Side-chain swaps in a nanobody modelled against an EthD domain-containing protein

The target is an EthD domain-containing protein from Halomonadaceae: MIDVVVAYPNSDSLTFDDVYYADKHTPLVNHLLSQHGLLYLRVHRCANEQSPYYLMTHLGFDSLEAYEAAFAQVGNQLIEDIGNFTNIEPHIHVYNVIDQRDNSIH

The starting nanobody, numbered sequentially rather than by an antibody scheme, is: QGQLVESGGGLVQPGGSLRLSCADAGDIFSISRLAWYRQAPGKERELVARIFTESNIFYADFVKGRFTISRDNAKSTLYLQMNSLKPEDTAMYYCARSRGFLSYDDYWGQGTRVTVSA

A model of the two together, with the target as the first chain:
Amino acid sequence: MIDVVVAYPNSDSLTFDDVYYADKHTPLVNHLLSQHGLLYLRVHRCANEQSPYYLMTHLGFDSLEAYEAAFAQVGNQLIEDIGNFTNIEPHIHVYNVIDQRDNSIH
Amino acid sequence: QGQLVESGGGLVQPGGSLRLSCADAGDIFSISRLAWYRQAPGKERELVARIFTESNIFYADFVKGRFTISRDNAKSTLYLQMNSLKPEDTAMYYCARSRGFLSYDDYWGQGTRVTVSA
Repeated sequence: MIDVVVAYPNSDSLTFDDVYYADKHTPLVNHLLSQHGLLYLRVHRCANEQSPYYLMTHLGFDSLEAYEAAFAQVGNQLIEDIGNFTNIEPHIHVYNVIDQRDNSIH
Repeated sequence: QGQLVESGGGLVQPGGSLRLSCADAGDIFSISRLAWYRQAPGKERELVARIFTESNIFYADFVKGRFTISRDNAKSTLYLQMNSLKPEDTAMYYCARSRGFLSYDDYWGQGTRVTVSA
């Protein structure tokens, strides 16, 4: 299981439309990618001004190959939507999920 | 590594032009982000240009409008048109690709040499 981490670098010149991202972009991402093996989507906006990243979205997939297959189907539509909410290109890297612990009884 | 093959390098005078090509034998060309890098003797490899679509292109600052990156998905070929060449453009030029719009390149060519001298 992997996380594809989509990170938007912080800078003085950054423009980022939070409302569009929450109301339009992430629903589009979830709708398109859930048809192609997306397991979860989690969005993190920085809570302090020292973060190198303004916002980070974690996309869960079974494998890198599963993500690449999903991107081949719908990736163009997702990349083309970026200009609707920000003036920057995200940094996108893949991380192995090596441990996960939930402190709930469900 | 016979999947990315650069060509079009050579010796050219200052102010001259070259067109570099990168042929991809793989089947993922159309879904890949493609890039040109260069490495001069004794220097670190540096990004020259990157392309995903015609509306998603990046150029390094030193290019200053002199180079144009393009791609032909039907021919699985990446291009770099290099105009107004300067001696400081002398380097080995490499093509690279990344899948999934990832911020690292997962495959590289062997390179083509460009020499700009009087």

All structures and binding outcomes described here come from computation, not experiment.

The first variant swaps the binder's Ile31, a CDR1 residue resting on target Ala72, for asparagine. Ile31Asn is expected to enhance affinity, and this design becomes the reference, the best so far, on which further swaps are made and judged. Asn31 still rests on Ala72, so the contacts do not explain the gain, though a polar side chain may suit the surroundings better.

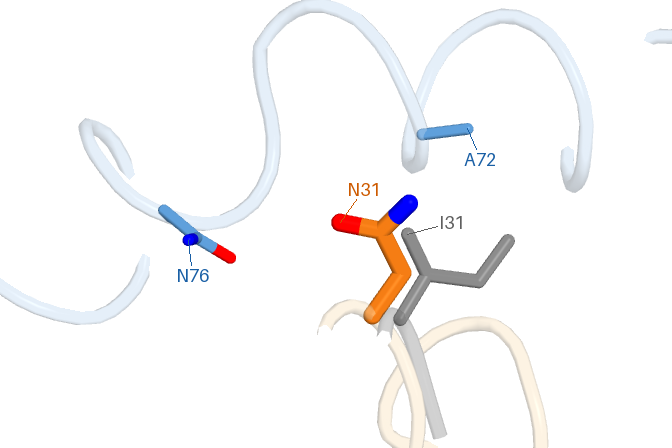
Ile31Asn beside target Ala72 and Asn76, with the old side chain gray, the new one orange and target residues blue. The close-ups each come from a single predicted structure, whose polar contacts are dashed; some don't hold up in repeat predictions, and the text doesn't count them.

Phe52Leu and Ser103Leu are tried together. In CDR2, Phe52 lies against target Phe71, Asn76 and Ile79; in CDR3, Ser103 hydrogen-bonds to the backbone of target Ile92 and touches His93. The pair is expected to hurt severely and is dropped. No reliable bound arrangement emerges. Shrinking the aromatic residue or crowding the target strand could each be responsible.

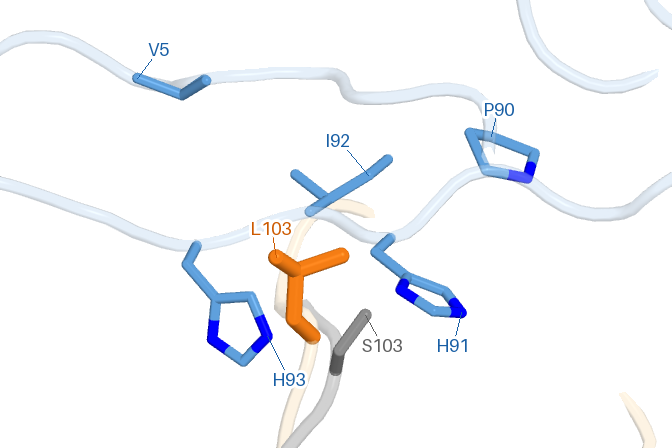
Ser103Leu, overlaid on the reference pose, with target Val5, Pro90, His91, Ile92 and His93.

Phe52Met alone replaces the same ring against target Phe71, Asn76 and Ile79. Predicted affinity is essentially unchanged, and the reference keeps phenylalanine. Met52 meets target Ile79, Glu89 and Pro90, while binder Thr53 gains target Ile79 and binder Phe101 loses target Glu89 and Ile92. A flexible hydrophobic chain seems an adequate substitute for the ring.

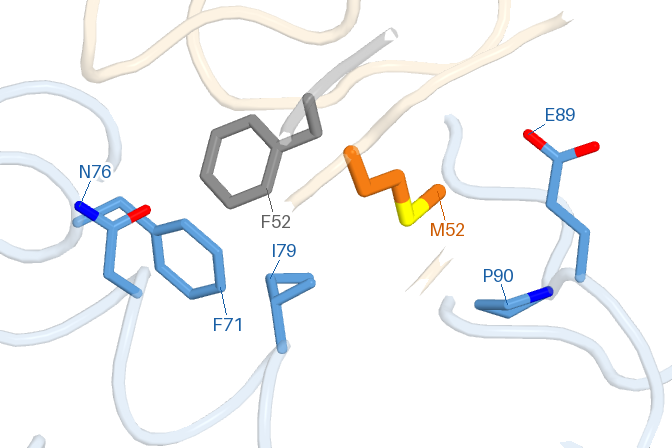
Phe52Met with target Phe71, Asn76, Ile79, Glu89 and Pro90.

Asn56Val changes a CDR2 residue that only grazes target Ile79 and Glu89. The swap is expected to help and enters the reference. Val56 sits against target Ile79 and Glu80, and binder Thr53 also reaches Ile79. Binder Phe52 shifts from target Phe71 and Asn76 to Glu89 and Pro90, while binder Phe101 leaves Glu89. The benefit probably comes from covering the target's isoleucine with a compact nonpolar group.

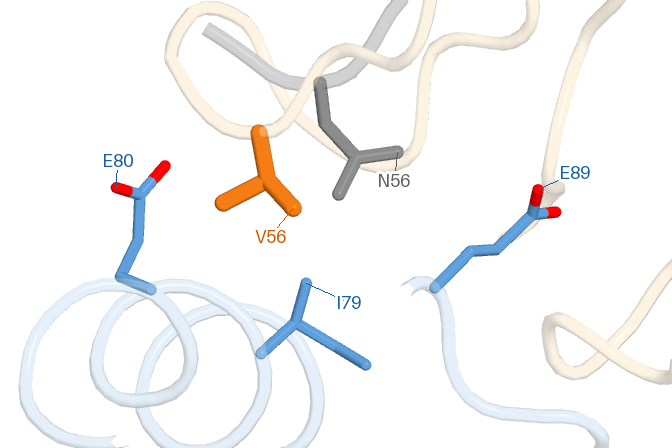
Asn56Val with target Ile79, Glu80 and Glu89.

The next variant combines Thr53Asn and Phe101Asp. Thr53 touches target Asn76, Ile79 and Glu80, hydrogen-bonding to the glutamate, and Phe101 in CDR3 leans on target Phe71 and Ile79. These swaps are expected to reduce affinity greatly, and neither is kept. The binder cannot be placed with confidence. A carboxylate against hydrophobic residues is plausibly costly, but its effect cannot be separated from that of losing the threonine.

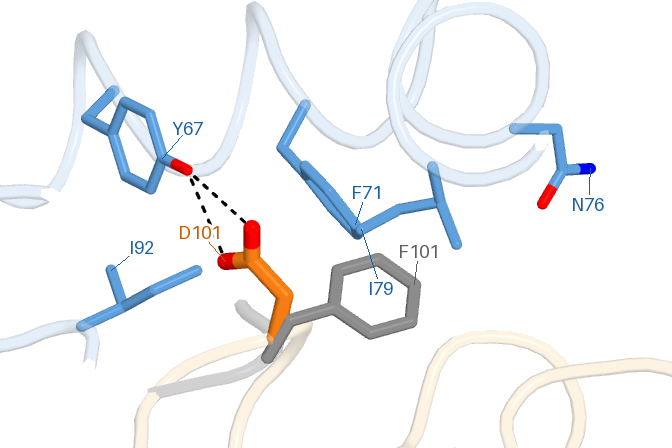
Phe101Asp with target Tyr67, Phe71, Asn76, Ile79 and Ile92.

Arg99His alters a CDR3 residue that forms a salt bridge with target Glu68. It is expected to make little difference, so arginine stays. His99 touches and hydrogen-bonds to the same glutamate, which may compensate for the lost charge pair. Binder Asn31 trades its contact with target Ala72 for a hydrogen bond to Asn76, and binder Gly100 loses its backbone hydrogen bond to target Tyr67.

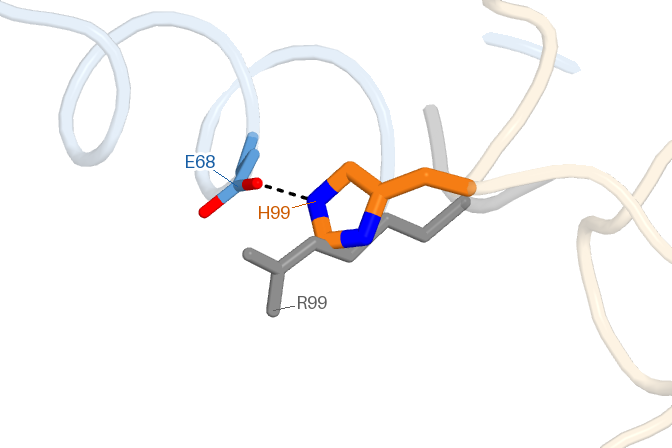
Arg99His with target Glu68.

Val56Leu lengthens the side chain lying on target Ile79 and Glu80. The expected effect is neutral, and valine is retained. Leu56 reaches target Ile82 instead, and the backbone of binder Ser30 bonds to target Asn76. These gains may offset the loss of polar links from binder Arg33, Thr53 and Ser103 to target Glu89, Glu80 and His93, respectively.

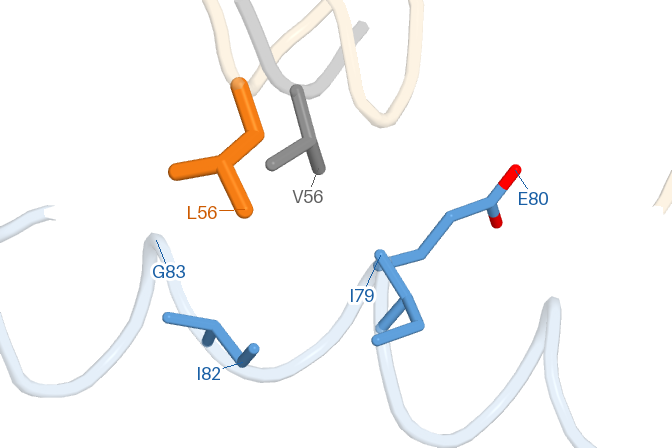
Val56Leu with target Ile79, Glu80, Ile82 and Gly83.

Ser30Arg and Ser55Arg come as a pair. Ser30 in CDR1 scarcely reaches target Asn76, whereas Ser55 in CDR2 hydrogen-bonds to target Glu80. Together they are expected to enhance affinity, and both are carried forward. Arg55 lies along Glu80 and forms a salt bridge with it, Arg30 finds no lasting partner, and binder Ser103 loses its contact with target His91 and a backbone hydrogen bond to His93. The new charge pair is a plausible explanation, although neither swap is tested alone.

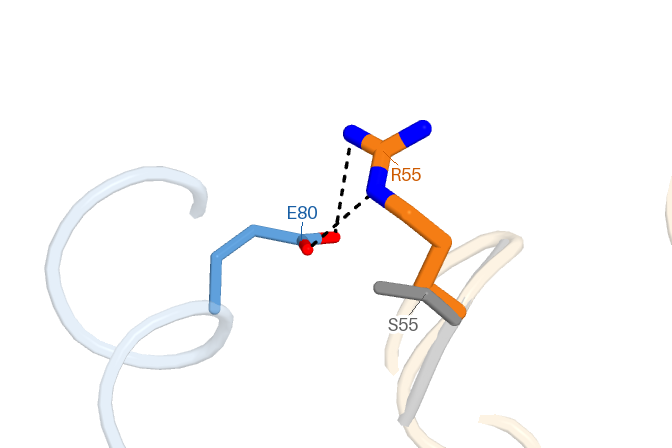
Ser55Arg with target Glu80.

Val56Trp places a large aromatic group where valine meets target Ile79 and Glu80. It is expected to hurt badly and is set aside. Trp56 spreads over target Ile79, Ile82, Glu89 and Pro90, but binder Phe52 loses target Pro90, and binder Thr53 loses both target Ile79 and its hydrogen bond to Glu80. The indole appears to make its contacts by displacing its neighbors.

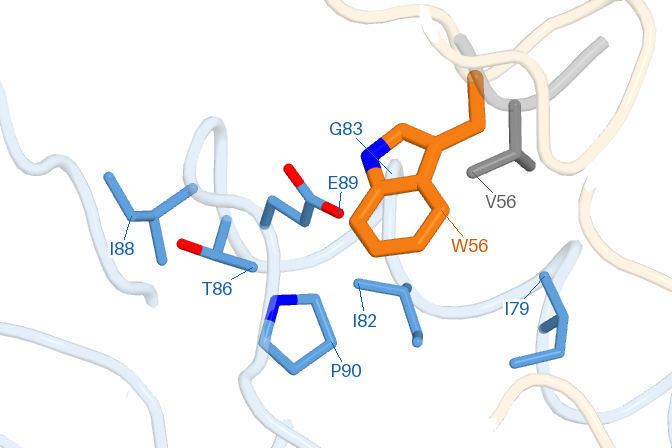
Val56Trp with target Ile79, Ile82, Gly83, Thr86, Ile88, Glu89 and Pro90.

Phe52Arg replaces the ring that now rests on target Ile79, Glu89 and Pro90. A steep fall in affinity is expected, and the reference stands. The model settles on no dependable complex. Since methionine is tolerated here, the position probably needs hydrophobic bulk, despite the nearby glutamate.

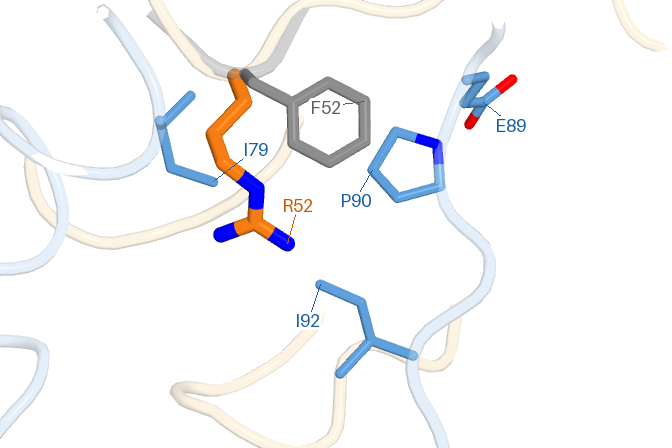
Phe52Arg, overlaid on the reference pose, with target Ile79, Glu89, Pro90 and Ile92.

With Thr53Met, the residue exchanged touches target Ile79 and Glu80 and hydrogen-bonds to the latter. The swap is expected to reduce affinity sharply and is not adopted. There is no trustworthy pose to inspect, but methionine lacks the hydroxyl and may be too long for the space threonine occupies.

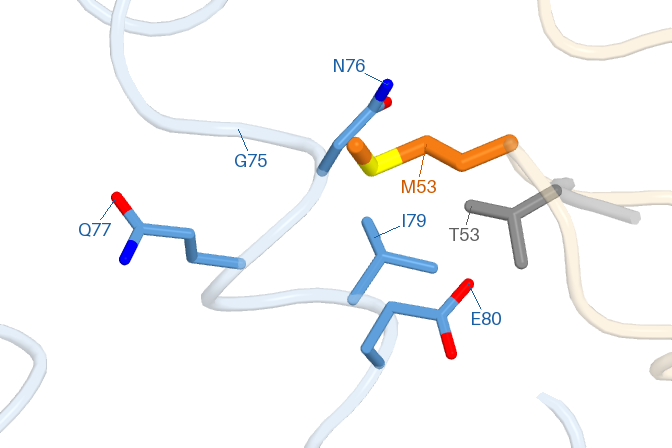
Thr53Met, overlaid on the reference pose, with target Gly75, Asn76, Gln77, Ile79 and Glu80.

Phe58Lys exchanges a CDR2 ring that covers Ile88 and Glu89 in a target loop. This is expected to hurt greatly, so phenylalanine remains. Lys58 only brushes Glu89. Binder Arg50 now lies against that glutamate, but binder Phe52 and Arg99 lose their packing with target Pro90 and Glu68, respectively. A broad nonpolar face seems to serve this loop better than another positive charge.

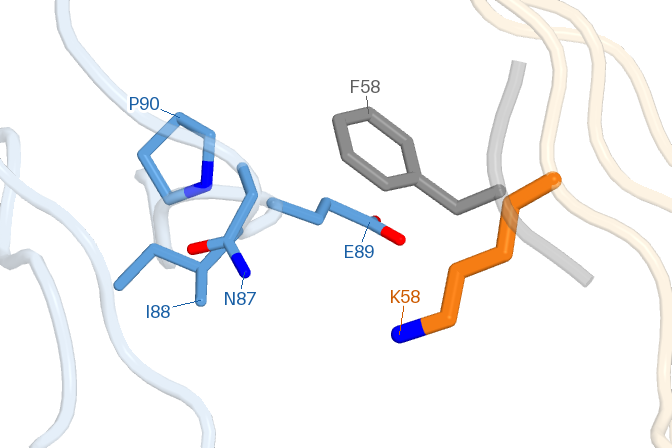
Phe58Lys with target Asn87, Ile88, Glu89 and Pro90.

Asn31Ile restores the starting residue. In the current reference, Asn31 hydrogen-bonds to the backbone of target Glu68 and touches Phe71 and Ala72. The reversal is expected to reduce affinity and is discarded. Ile31 keeps only Ala72, although binder Arg50 gains packing with target Glu89, and binder Ser103 with target His91 and Ile92. Isoleucine's side chain cannot hydrogen-bond, which likely explains the preference for asparagine.

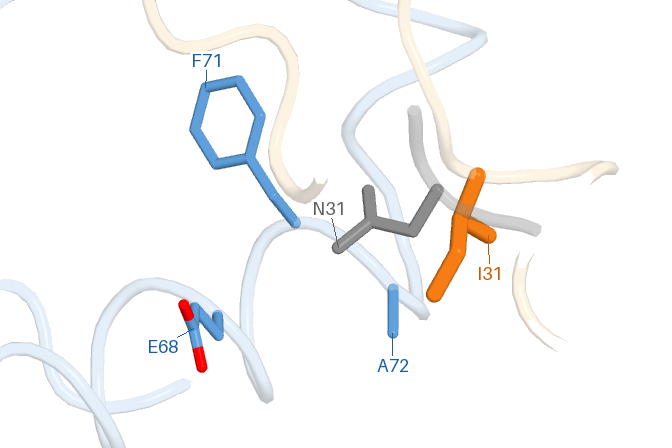
Asn31Ile with target Glu68, Phe71 and Ala72.

Another variant joins Asn31Ile to Leu102Met, changing both that asparagine and a CDR3 leucine lodged among target Tyr67, Ile92 and Val94. The combination is expected to hurt severely, leaving the reference unchanged. Ile31 again touches only target Ala72, while Met102 keeps target Val94 and exchanges Tyr67 and Ile92 for Leu64. The loss exceeds that from Asn31Ile alone, suggesting that methionine adds a cost by fitting this patch poorly.

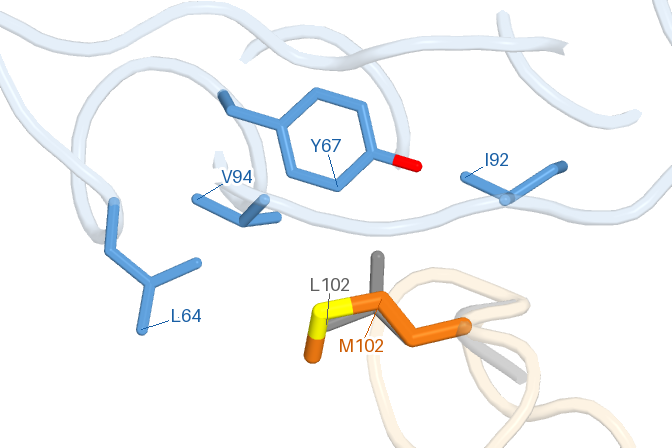
Leu102Met with target Leu64, Tyr67, Ile92 and Val94.

Arg50Tyr changes a CDR2 residue that is salt-bridged to target Glu89. It is expected to reduce affinity by a wide margin, and arginine is kept. Tyr50 touches and hydrogen-bonds to Glu89, and binder Ser103 gains packing with target Ile92, but binder Arg55 and Phe58 lose theirs with target Glu80 and Ile88. A neutral hydrogen bond may be a poor replacement for this charge pair, and the ring may also unsettle CDR2.

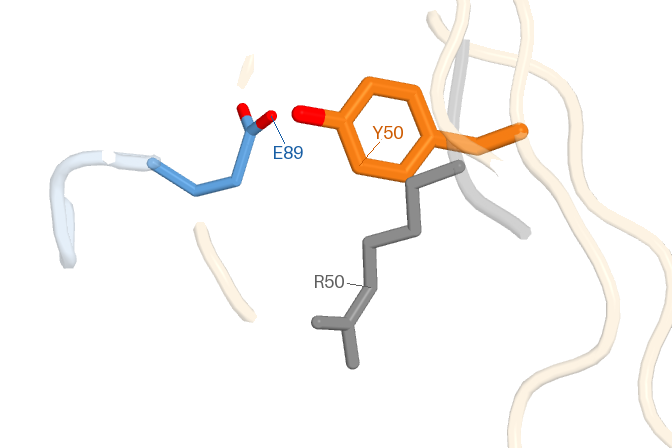
Arg50Tyr with target Glu89.

Arg55Asn is combined with Gly100Lys. Arg55 pairs its charge with target Glu80, and the backbone of Gly100 in CDR3 hydrogen-bonds to target Tyr67. The two swaps are expected to hurt heavily and are not carried forward. No convincing binding geometry is found. Removing the salt bridge, adding a long side chain where glycine has none, or both could account for this.

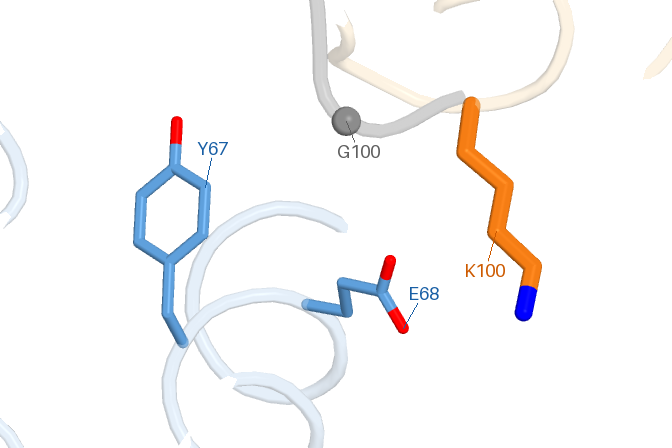
Gly100Lys with target Tyr67 and Glu68.

Leu102Ile moves the branch point of the side chain that contacts target Tyr67, Ile92 and Val94. The swap is expected to reduce affinity, so leucine stays. Ile102 holds Tyr67 and Val94 but misses Ile92, which suggests that shape matters here as well as hydrophobicity.

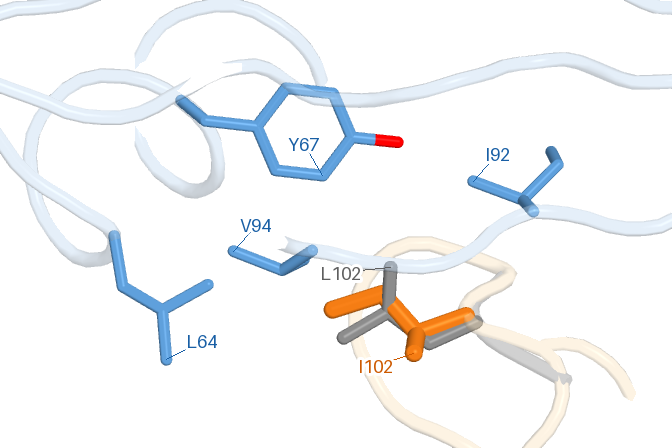
Leu102Ile with target Leu64, Tyr67, Ile92 and Val94.

The best design of the series carries Ser30Arg, Ile31Asn, Ser55Arg and Asn56Val. It is predicted to be far better than the starting nanobody, with moderate confidence in the modelled interface. Its sequence is: QGQLVESGGGLVQPGGSLRLSCADAGDIFRNSRLAWYRQAPGKERELVARIFTERVIFYADFVKGRFTISRDNAKSTLYLQMNSLKPEDTAMYYCARSRGFLSYDDYWGQGTRVTVSA

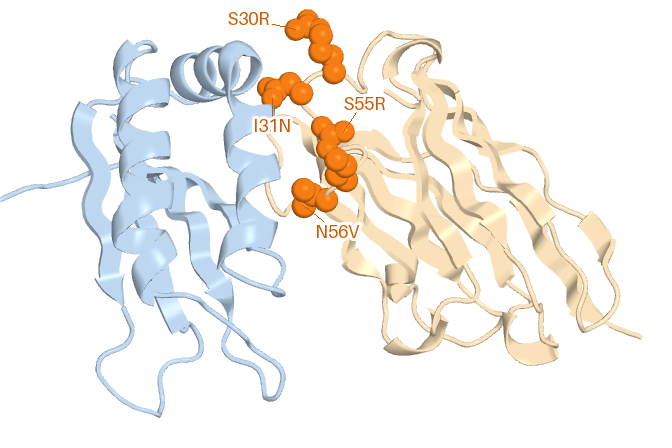
The whole final complex, with the target pale blue, the binder pale orange and the side chains that differ from the start as orange spheres.

For this target, the predictions favor closely fitted hydrophobic side chains accompanied by partners for its glutamates. Binder Phe52, Val56 and Phe101 gather around target Ile79, binder Phe58 covers target Ile88 and Glu89, and binder Leu102 fits among target Tyr67, Ile92 and Val94. Methionine is tolerated at binder position 52, and leucine at 56. Among the binder's arginines, Arg33 and Arg50 pair with target Glu89, Arg55 with target Glu80, and Arg99, where histidine does about as well, with target Glu68. The small binder residues Asn31, Thr53, Gly100 and Ser103 supply hydrogen bonds.

The predictions disfavor positive charge in place of the binder's rings at 52 and 58, isoleucine at 31, tyrosine at 50, methionine at 53, tryptophan at 56 and even modest reshaping of Leu102. Binder Gly100, Phe101 and Ser103 also seem best preserved, although that evidence comes only from paired swaps.